User: The target is a cytidyltransferase-like domain-containing protein from Candidatus Pacearchaeota archaeon.

Target sequence: MLNSGINEIVGFTNGCFDVLHVGHLKLFQFIKENCDILIVGIDSDRRVKELKGDNRPVNCEKDRALMLESLVSVDRVYIFDSEDALTTLVKNVNPDLMVVGADYKDKRVIGSEHAKKLIFFEKINGYSTTKIMESASGG

Starting binder: MAYKFSRRDAFEVEDRARELAAENDKDKSSVVVNFEENDEGEVTGTILLMKENPGQLKVRAVTGYSESEAKAKLLELVEEIYQ

Co-folded model of the target and the binder:
Amino acid sequence: MLNSGINEIVGFTNGCFDVLHVGHLKLFQFIKENCDILIVGIDSDRRVKELKGDNRPVNCEKDRALMLESLVSVDRVYIFDSEDALTTLVKNVNPDLMVVGADYKDKRVIGSEHAKKLIFFEKINGYSTTKIMESASGG
Amino acid sequence: MAYKFSRRDAFEVEDRARELAAENDKDKSSVVVNFEENDEGEVTGTILLMKENPGQLKVRAVTGYSESEAKAKLLELVEEIYQ
Repeated sequence: MLNSGINEIVGFTNGCFDVLHVGHLKLFQFIKENCDILIVGIDSDRRVKELKGDNRPVNCEKDRALMLESLVSVDRVYIFDSEDALTTLVKNVNPDLMVVGADYKDKRVIGSEHAKKLIFFEKINGYSTTKIMESASGG
Repeated sequence: MAYKFSRRDAFEVEDRARELAAENDKDKSSVVVNFEENDEGEVTGTILLMKENPGQLKVRAVTGYSESEAKAKLLELVEEIYQ
């Protein structure tokens, strides 16, 4: 290693992560298997409402952060409320690897210019917040 | 050799900030700490406050002769920010 005694591999991902499901857990486990420190950025409540409508998020940002930080795979959660904030967050994290969903392959990945490596993760079919809520309603 | 700071040093400062915010019933989320070295070997530590004002970022910075000194100054600054 050529770095001055610091060998920690830092992984980063971001998203809403509203109602947690197994797909989220598989993502975090995948990243943590490839890094020493997993940092997760989550959209603020206001940003989620801008992106997904007024009926979201189901869980407020404080609760989403607490739930994520309680996972063994996740070392730190930060909340951001804009593209500029996310870009600045990724710059300050300076991750060795950044992992986003494969549906972003043809889109600009905000902040990825500050990550050493960008990886696209294929989501596991059958897990979603919508399916969880449909099942709870009996429907 | 390129400078790379300890993420654990950053987390220690962030943890103190989160602790103080909780004690003072203030927003404890989205405090991000970073360290950068300049060409003269001085280390600037920054505290990024990502949600203090919605849609705005606030940055506070200190400079020390080392990461350890900058970290100590940041810990002092955190006491001021969240008190």

Model: Nothing here is measured in a lab: the structures are computed, and each effect is judged by how well the predicted interface scores.

User: What does the binder edit E52Y do?

Model: The modelled interface improves, and this mutant becomes the current lead. Position 52 lies in a loop, where neither glutamate nor tyrosine keeps a steady contact with the target. Elsewhere, binder R7 loses a hydrogen bond to the backbone of target N92. The contacts do not explain the gain.

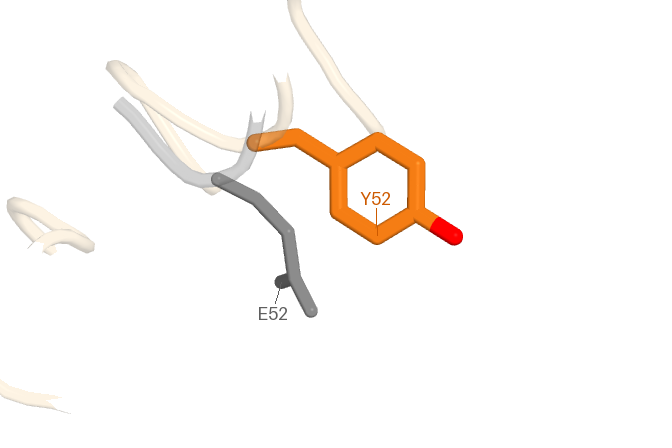
E52Y, with the old side chain in gray and the new one in orange; target residues, blue in these close-ups, are too distant to appear here. The close-ups each come from a single predicted structure, whose polar contacts are dashed; the text goes by what most predictions agree on, which may be fewer bonds.

User: With Y52 in place, what about L57F?

Model: Predicted affinity rises, so F57 joins the current lead. Leucine in this loop rests against A85 and T88 on a target helix, and phenylalanine keeps both while also reaching D84. The broader ring probably covers more of the helix surface. Farther off, binder S6 and R7 gain hydrogen bonds to target E8 and Y78, respectively, while R7 loses one to the backbone of V93.

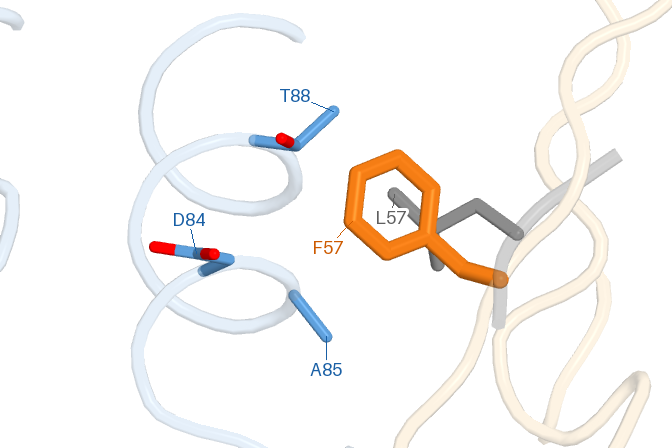
L57F beside target D84, A85 and T88.

User: And if that position becomes glutamine, F57Q?

Model: This mutant is inferior by the score, and F57 stays. Where the ring lies against target D84, A85 and T88, glutamine only grazes the last two. A polar amide seems a poor substitute for a nonpolar surface here. Binder R7 also loses its hydrogen bond to target Y78, and binder S29 its backbone pairing with target I79.

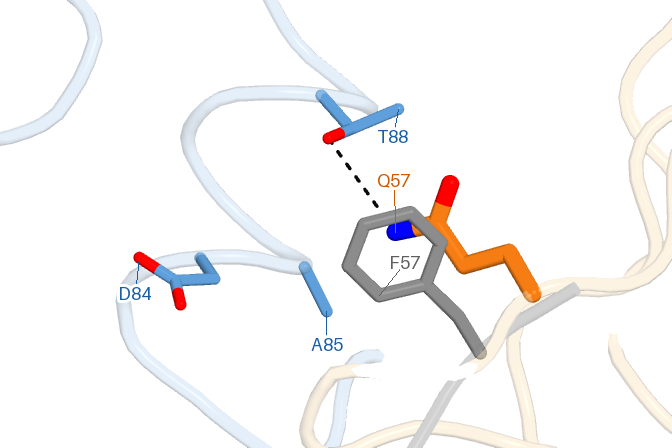
F57Q with target D84, A85 and T88.

User: How does K4E fare?

Model: It is predicted to destabilize the complex greatly and is not kept. In the binder's N-terminal loop, K4 forms a salt bridge with target D96 and a hydrogen bond to the backbone of target E8, though it also sits near the like-charged K116. Glutamate loses these contacts and merely brushes target N7, while binder S6 and R7 lose their hydrogen bonds to E8. A negative charge is plausibly unwelcome so near the acidic D96 and E8.

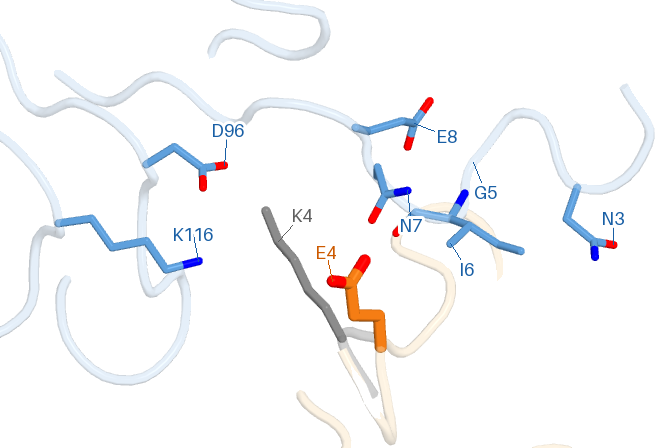
K4E among target residues including N7, E8, D96 and K116.

User: What happens next door with Y3S?

Model: Predicted binding is essentially unchanged, and the current lead keeps Y3. This loop tyrosine only skims target L2 and N3, and serine is just as loosely placed near G5 and I6. Binder K4 loses its bonds to target E8 and D96 at no evident cost, which suggests that K4E suffers from more than a missing salt bridge.

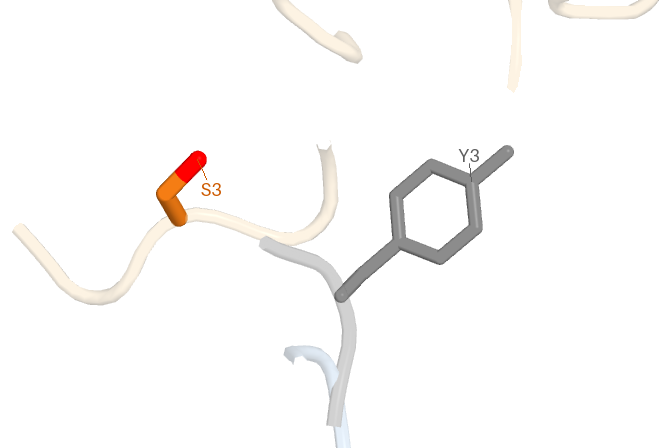
Y3S, with the old binder laid onto the new pose and no target residue near enough to draw.

User: What is the effect of M50K?

Model: Predicted affinity falls sharply, so M50 remains. From a binder loop, methionine nestles against a hydrophobic patch formed by target F80, A85 and L89. Lysine leaves that patch and makes only glancing contact with I79, probably because its charge is costly to bury there. Hydrogen bonds from binder R18 and S29 to the target backbone at V77 and I79 also disappear.

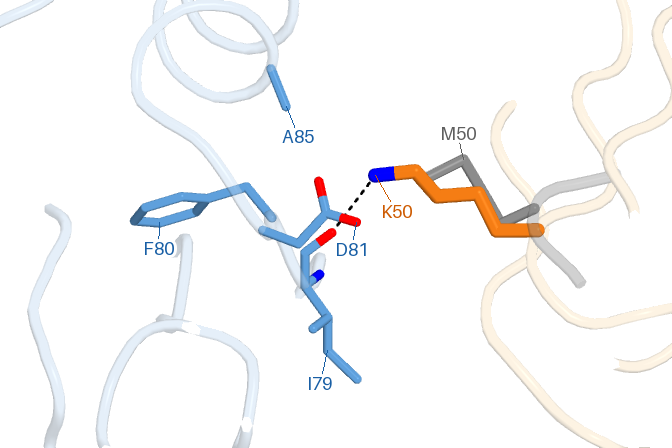
M50K near target I79, F80, D81 and A85, with the old binder laid onto the new pose.

User: Back at position 3, what does Y3L give?

Model: It scores about level with the current lead and is not adopted. Tyrosine's faint contact with target L2 and N3 gives way to no lasting contact for leucine, while binder L48 picks up target N92. With serine and leucine both tolerated, this side chain appears to contribute little.

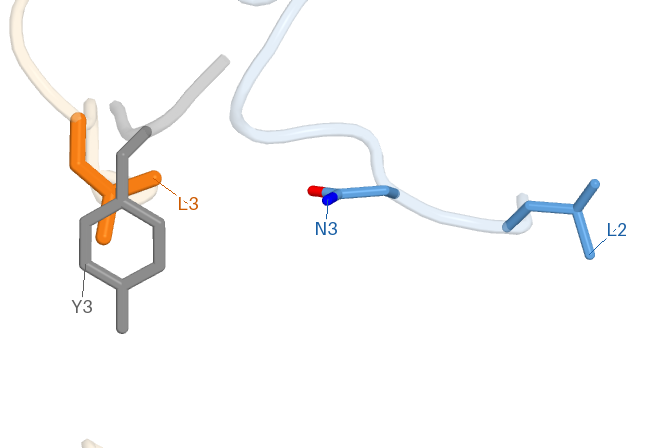
Y3L beside target L2 and N3.

User: What about S30A?

Model: The modelled interface deteriorates, and S30 is retained. In the current lead this loop serine has only marginal contact with target I79, and the same is true of alanine, so the local contacts do not explain the loss. Some distance away, binder R7 gives up its packing against target V10 and I39 and its hydrogen bond to Y78. Removing the hydroxyl may shift the loop or the binder's seating.

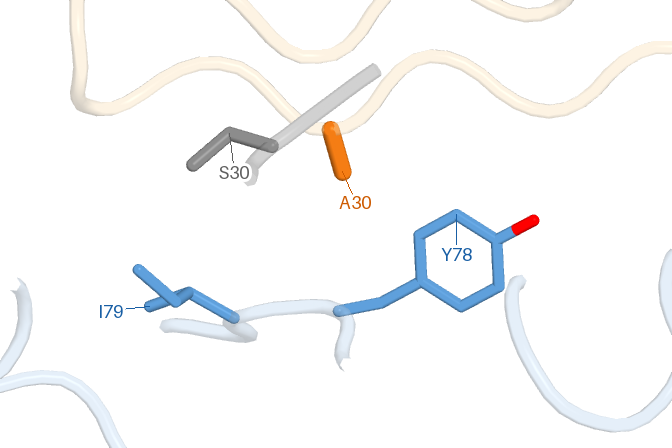
S30A next to target Y78 and I79.

User: How does R18Y compare?

Model: Predicted binding stays about the same, and the current lead keeps R18. On the binder's first helix, this arginine forms a salt bridge with target E69, hydrogen-bonds to the backbone of V77 and lies against R76 despite their shared charge. Tyrosine only grazes R76 and Y78. Relief of that repulsion may offset the lost bonds, as may a new salt bridge between binder D27 and target K62.

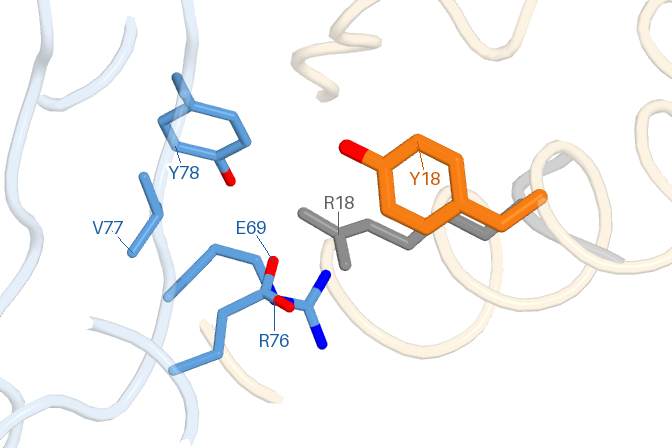
R18Y with target E69, R76, V77 and Y78.

User: What does L75F do?

Model: This edit is predicted to stabilize the complex, and it joins Y52 and F57 in the current lead. Position 75 is on the binder's second helix, and neither residue there holds a contact with the target. The changes appear at the N-terminal loop: binder K4 gains a backbone hydrogen bond with target G5, and binder S6 gains one with target S4, while binder R7 lets go of target I39. The larger ring may adjust the binder's own packing, but any such link is an inference.

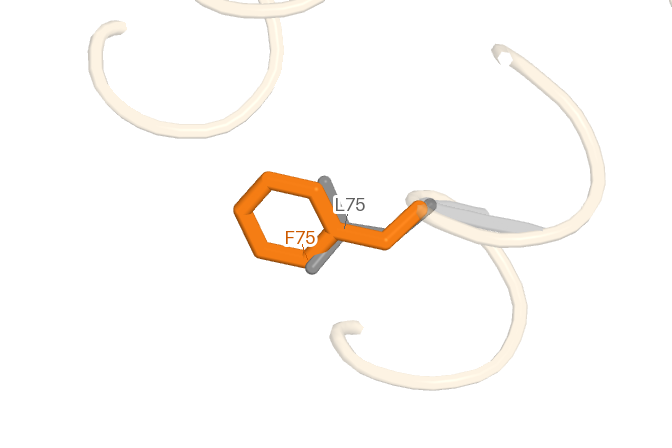
L75F, with no target residue close enough to be drawn.

User: On that background, what about E14I?

Model: The mutant is far inferior by the score and is discarded. E14, on the first helix, makes a salt bridge with target R76 and both hydrogen-bonds to and packs against target Y78. Isoleucine can supply neither the charge nor the hydrogen bond, which probably accounts for the drop. The prediction finds no reliable placement for this binder, so its new contacts cannot be described.

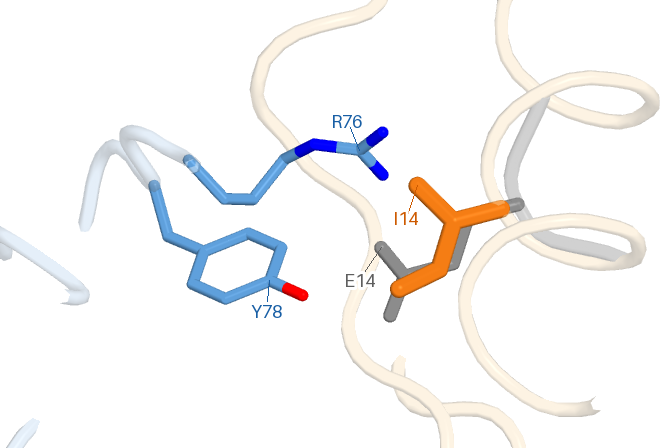
E14I near target R76 and Y78, with the mutant laid onto the earlier design's pose.

User: And V32Y?

Model: Predicted binding is reduced, so V32 stays. On the binder's first strand, valine fits against target Y78 and L89. Tyrosine keeps both, extends to N92 and V93, and hydrogen-bonds to the backbone of N92. Meanwhile binder Y3 and K4 lose contacts with target N3 and G5. The ring may be too bulky for the binder to sit as before; a longer list of contacts need not mean a better fit.

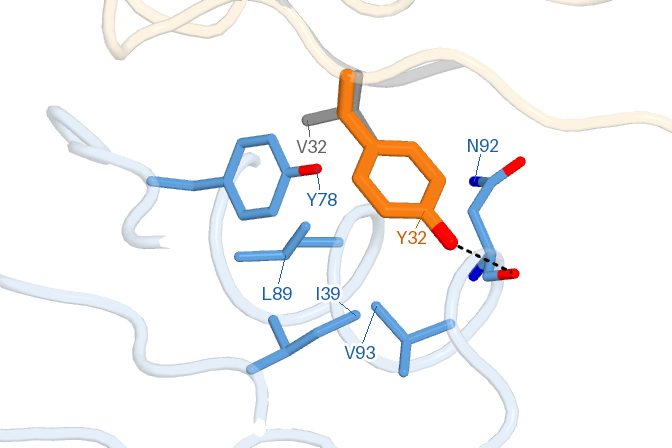
V32Y among target I39, Y78, L89, N92 and V93.

User: What comes of R7E?

Model: The modelled interface deteriorates severely, and the edit is dropped. R7, early in the first helix, lies across target V10 and I37 and hydrogen-bonds to the backbone of N92, while its own backbone bonds to target E8. With glutamate, the binder takes a different pose in which residue 7 just brushes target A85. The shorter, negative side chain probably suits neither the hydrophobic surface nor the nearby acidic E8.

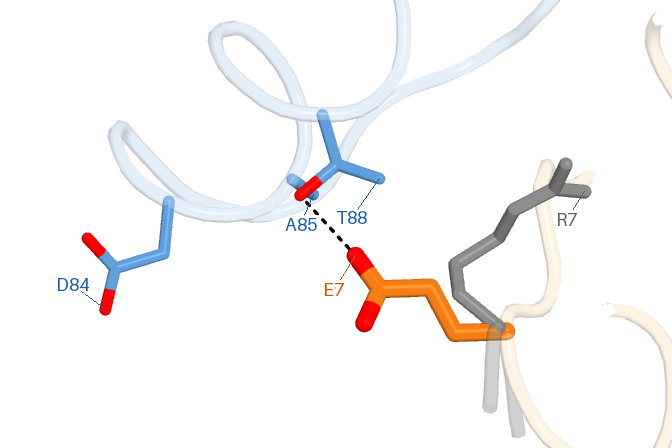
R7E near target D84, A85 and T88, with the old binder laid onto the new pose.

User: How does L48A turn out?

Model: Predicted affinity falls, and the current lead keeps L48. Leucine reaches from the binder's second strand to pack against target T88, whereas alanine makes only slight contact with T88 and N92. Binder M50 and V32 pick up contacts with T88 and N92, respectively, but apparently cannot replace the missing bulk. Binder Y3 and K4 also lose their contacts with target N3 and G5.

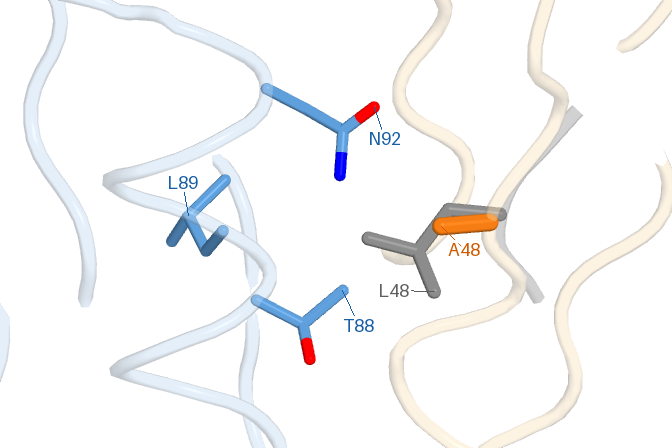
L48A facing target T88, L89 and N92.

User: What about Y3R?

Model: Predicted binding shows no real change, and Y3 remains. In the current lead, tyrosine now rests on target N3 and hydrogen-bonds to the backbone of target S4. Arginine holds no steady contact, and binder K4 loses its links to target N3 and G5. These contacts therefore look dispensable, so their loss is a weak explanation for the V32Y and L48A results.

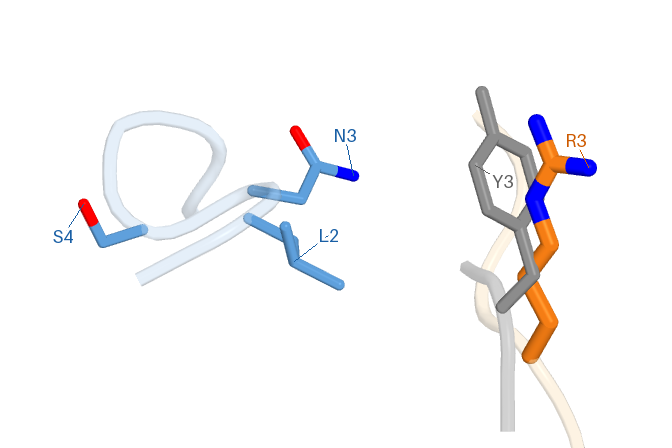
Y3R beside target L2, N3 and S4.

User: What does F57M do?

Model: The two are about equal by the score, so F57 is kept. Methionine covers the same target residues as phenylalanine: D84, A85 and T88. Binder S30 gains a hydrogen bond to the backbone of target I79, while binder K4 and S6 lose some backbone bonds. Taken with the leucine and glutamine results, this suggests that the site favors a nonpolar side chain with enough reach, aromatic or not.

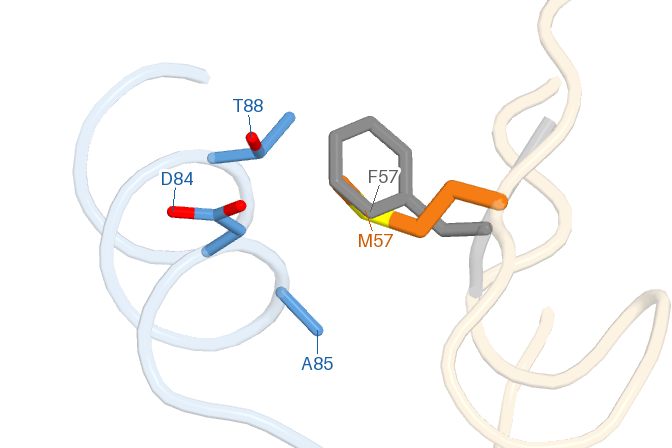
F57M against target D84, A85 and T88.

User: What is the outcome for F11E?

Model: Predicted binding is greatly reduced, and F11 stays. Its ring projects from the first helix onto target I37, I39 and R76. With glutamate, the model cannot place the binder with any confidence. Although an acid could in principle pair with R76, it likely cannot replace the hydrophobic cover over the two isoleucines.

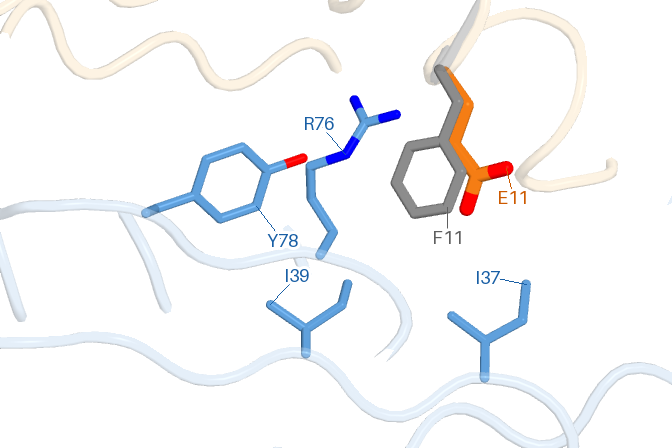
F11E near target I37, I39, R76 and Y78, with the mutant laid onto the earlier design's pose.

User: And R7M?

Model: This edit is predicted to destabilize the complex strongly, so R7 is retained. Methionine still packs against target V10 and I37 and adds I39, but the hydrogen bonds to target N92 and E8 are gone. A new salt bridge between binder R8 and target E8 does not make up the difference. Together with R7E, this suggests that the site needs arginine's positive, hydrogen-bonding tip as well as its long stem.

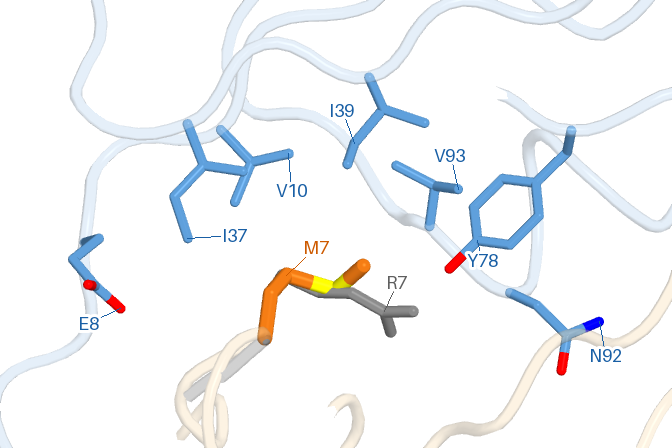
R7M among target residues including E8, V10, I37, I39 and N92.

User: Which design is best overall?

Model: It is the one carrying E52Y, L57F and L75F. It is far superior to the start by the score, and its interface is predicted with confidence. Of the three edited residues, only F57 has steady contact with the target.

Final binder: MAYKFSRRDAFEVEDRARELAAENDKDKSSVVVNFEENDEGEVTGTILLMKYNPGQFKVRAVTGYSESEAKAKLFELVEEIYQ

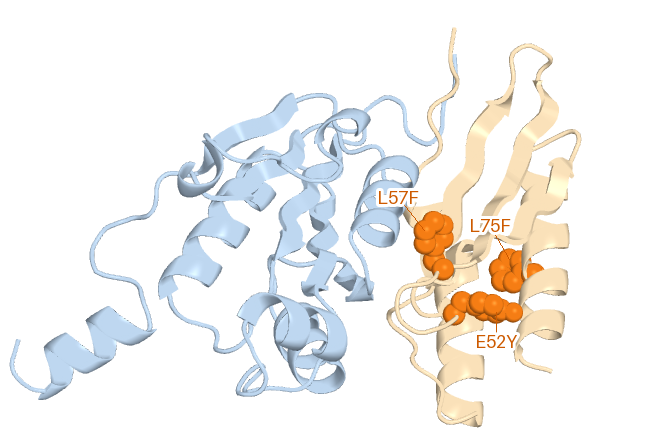
The whole final complex, with the target in pale blue, the binder in pale orange and the side chains that differ from the start as orange spheres.

User: What does this target want from a binder?

Model: The predictions favor two hydrophobic contact areas supported by well-placed charges. On the target's strands, the binder's first helix supplies aromatic F11 over I37 and I39, acidic E14 against R76 and Y78, and R7 across V10 and I37 toward the backbone of N92. Around the target helix spanning D84 to V93, they favor nonpolar binder residues of the right size: compact V32, leucine at 48, methionine at 50, and phenylalanine or methionine at 57.

At the edges, the binder does best keeping K4 near target D96 and serine at 30, while position 3 is permissive and 18 tolerates tyrosine. Y52 and F75 are favored for reasons the contacts leave unclear. The predictions argue against acids at binder positions 4, 7 and 11, nonpolar replacements for R7 or E14, charged or polar groups at 50 and 57, extra bulk at 32 and too little at 48.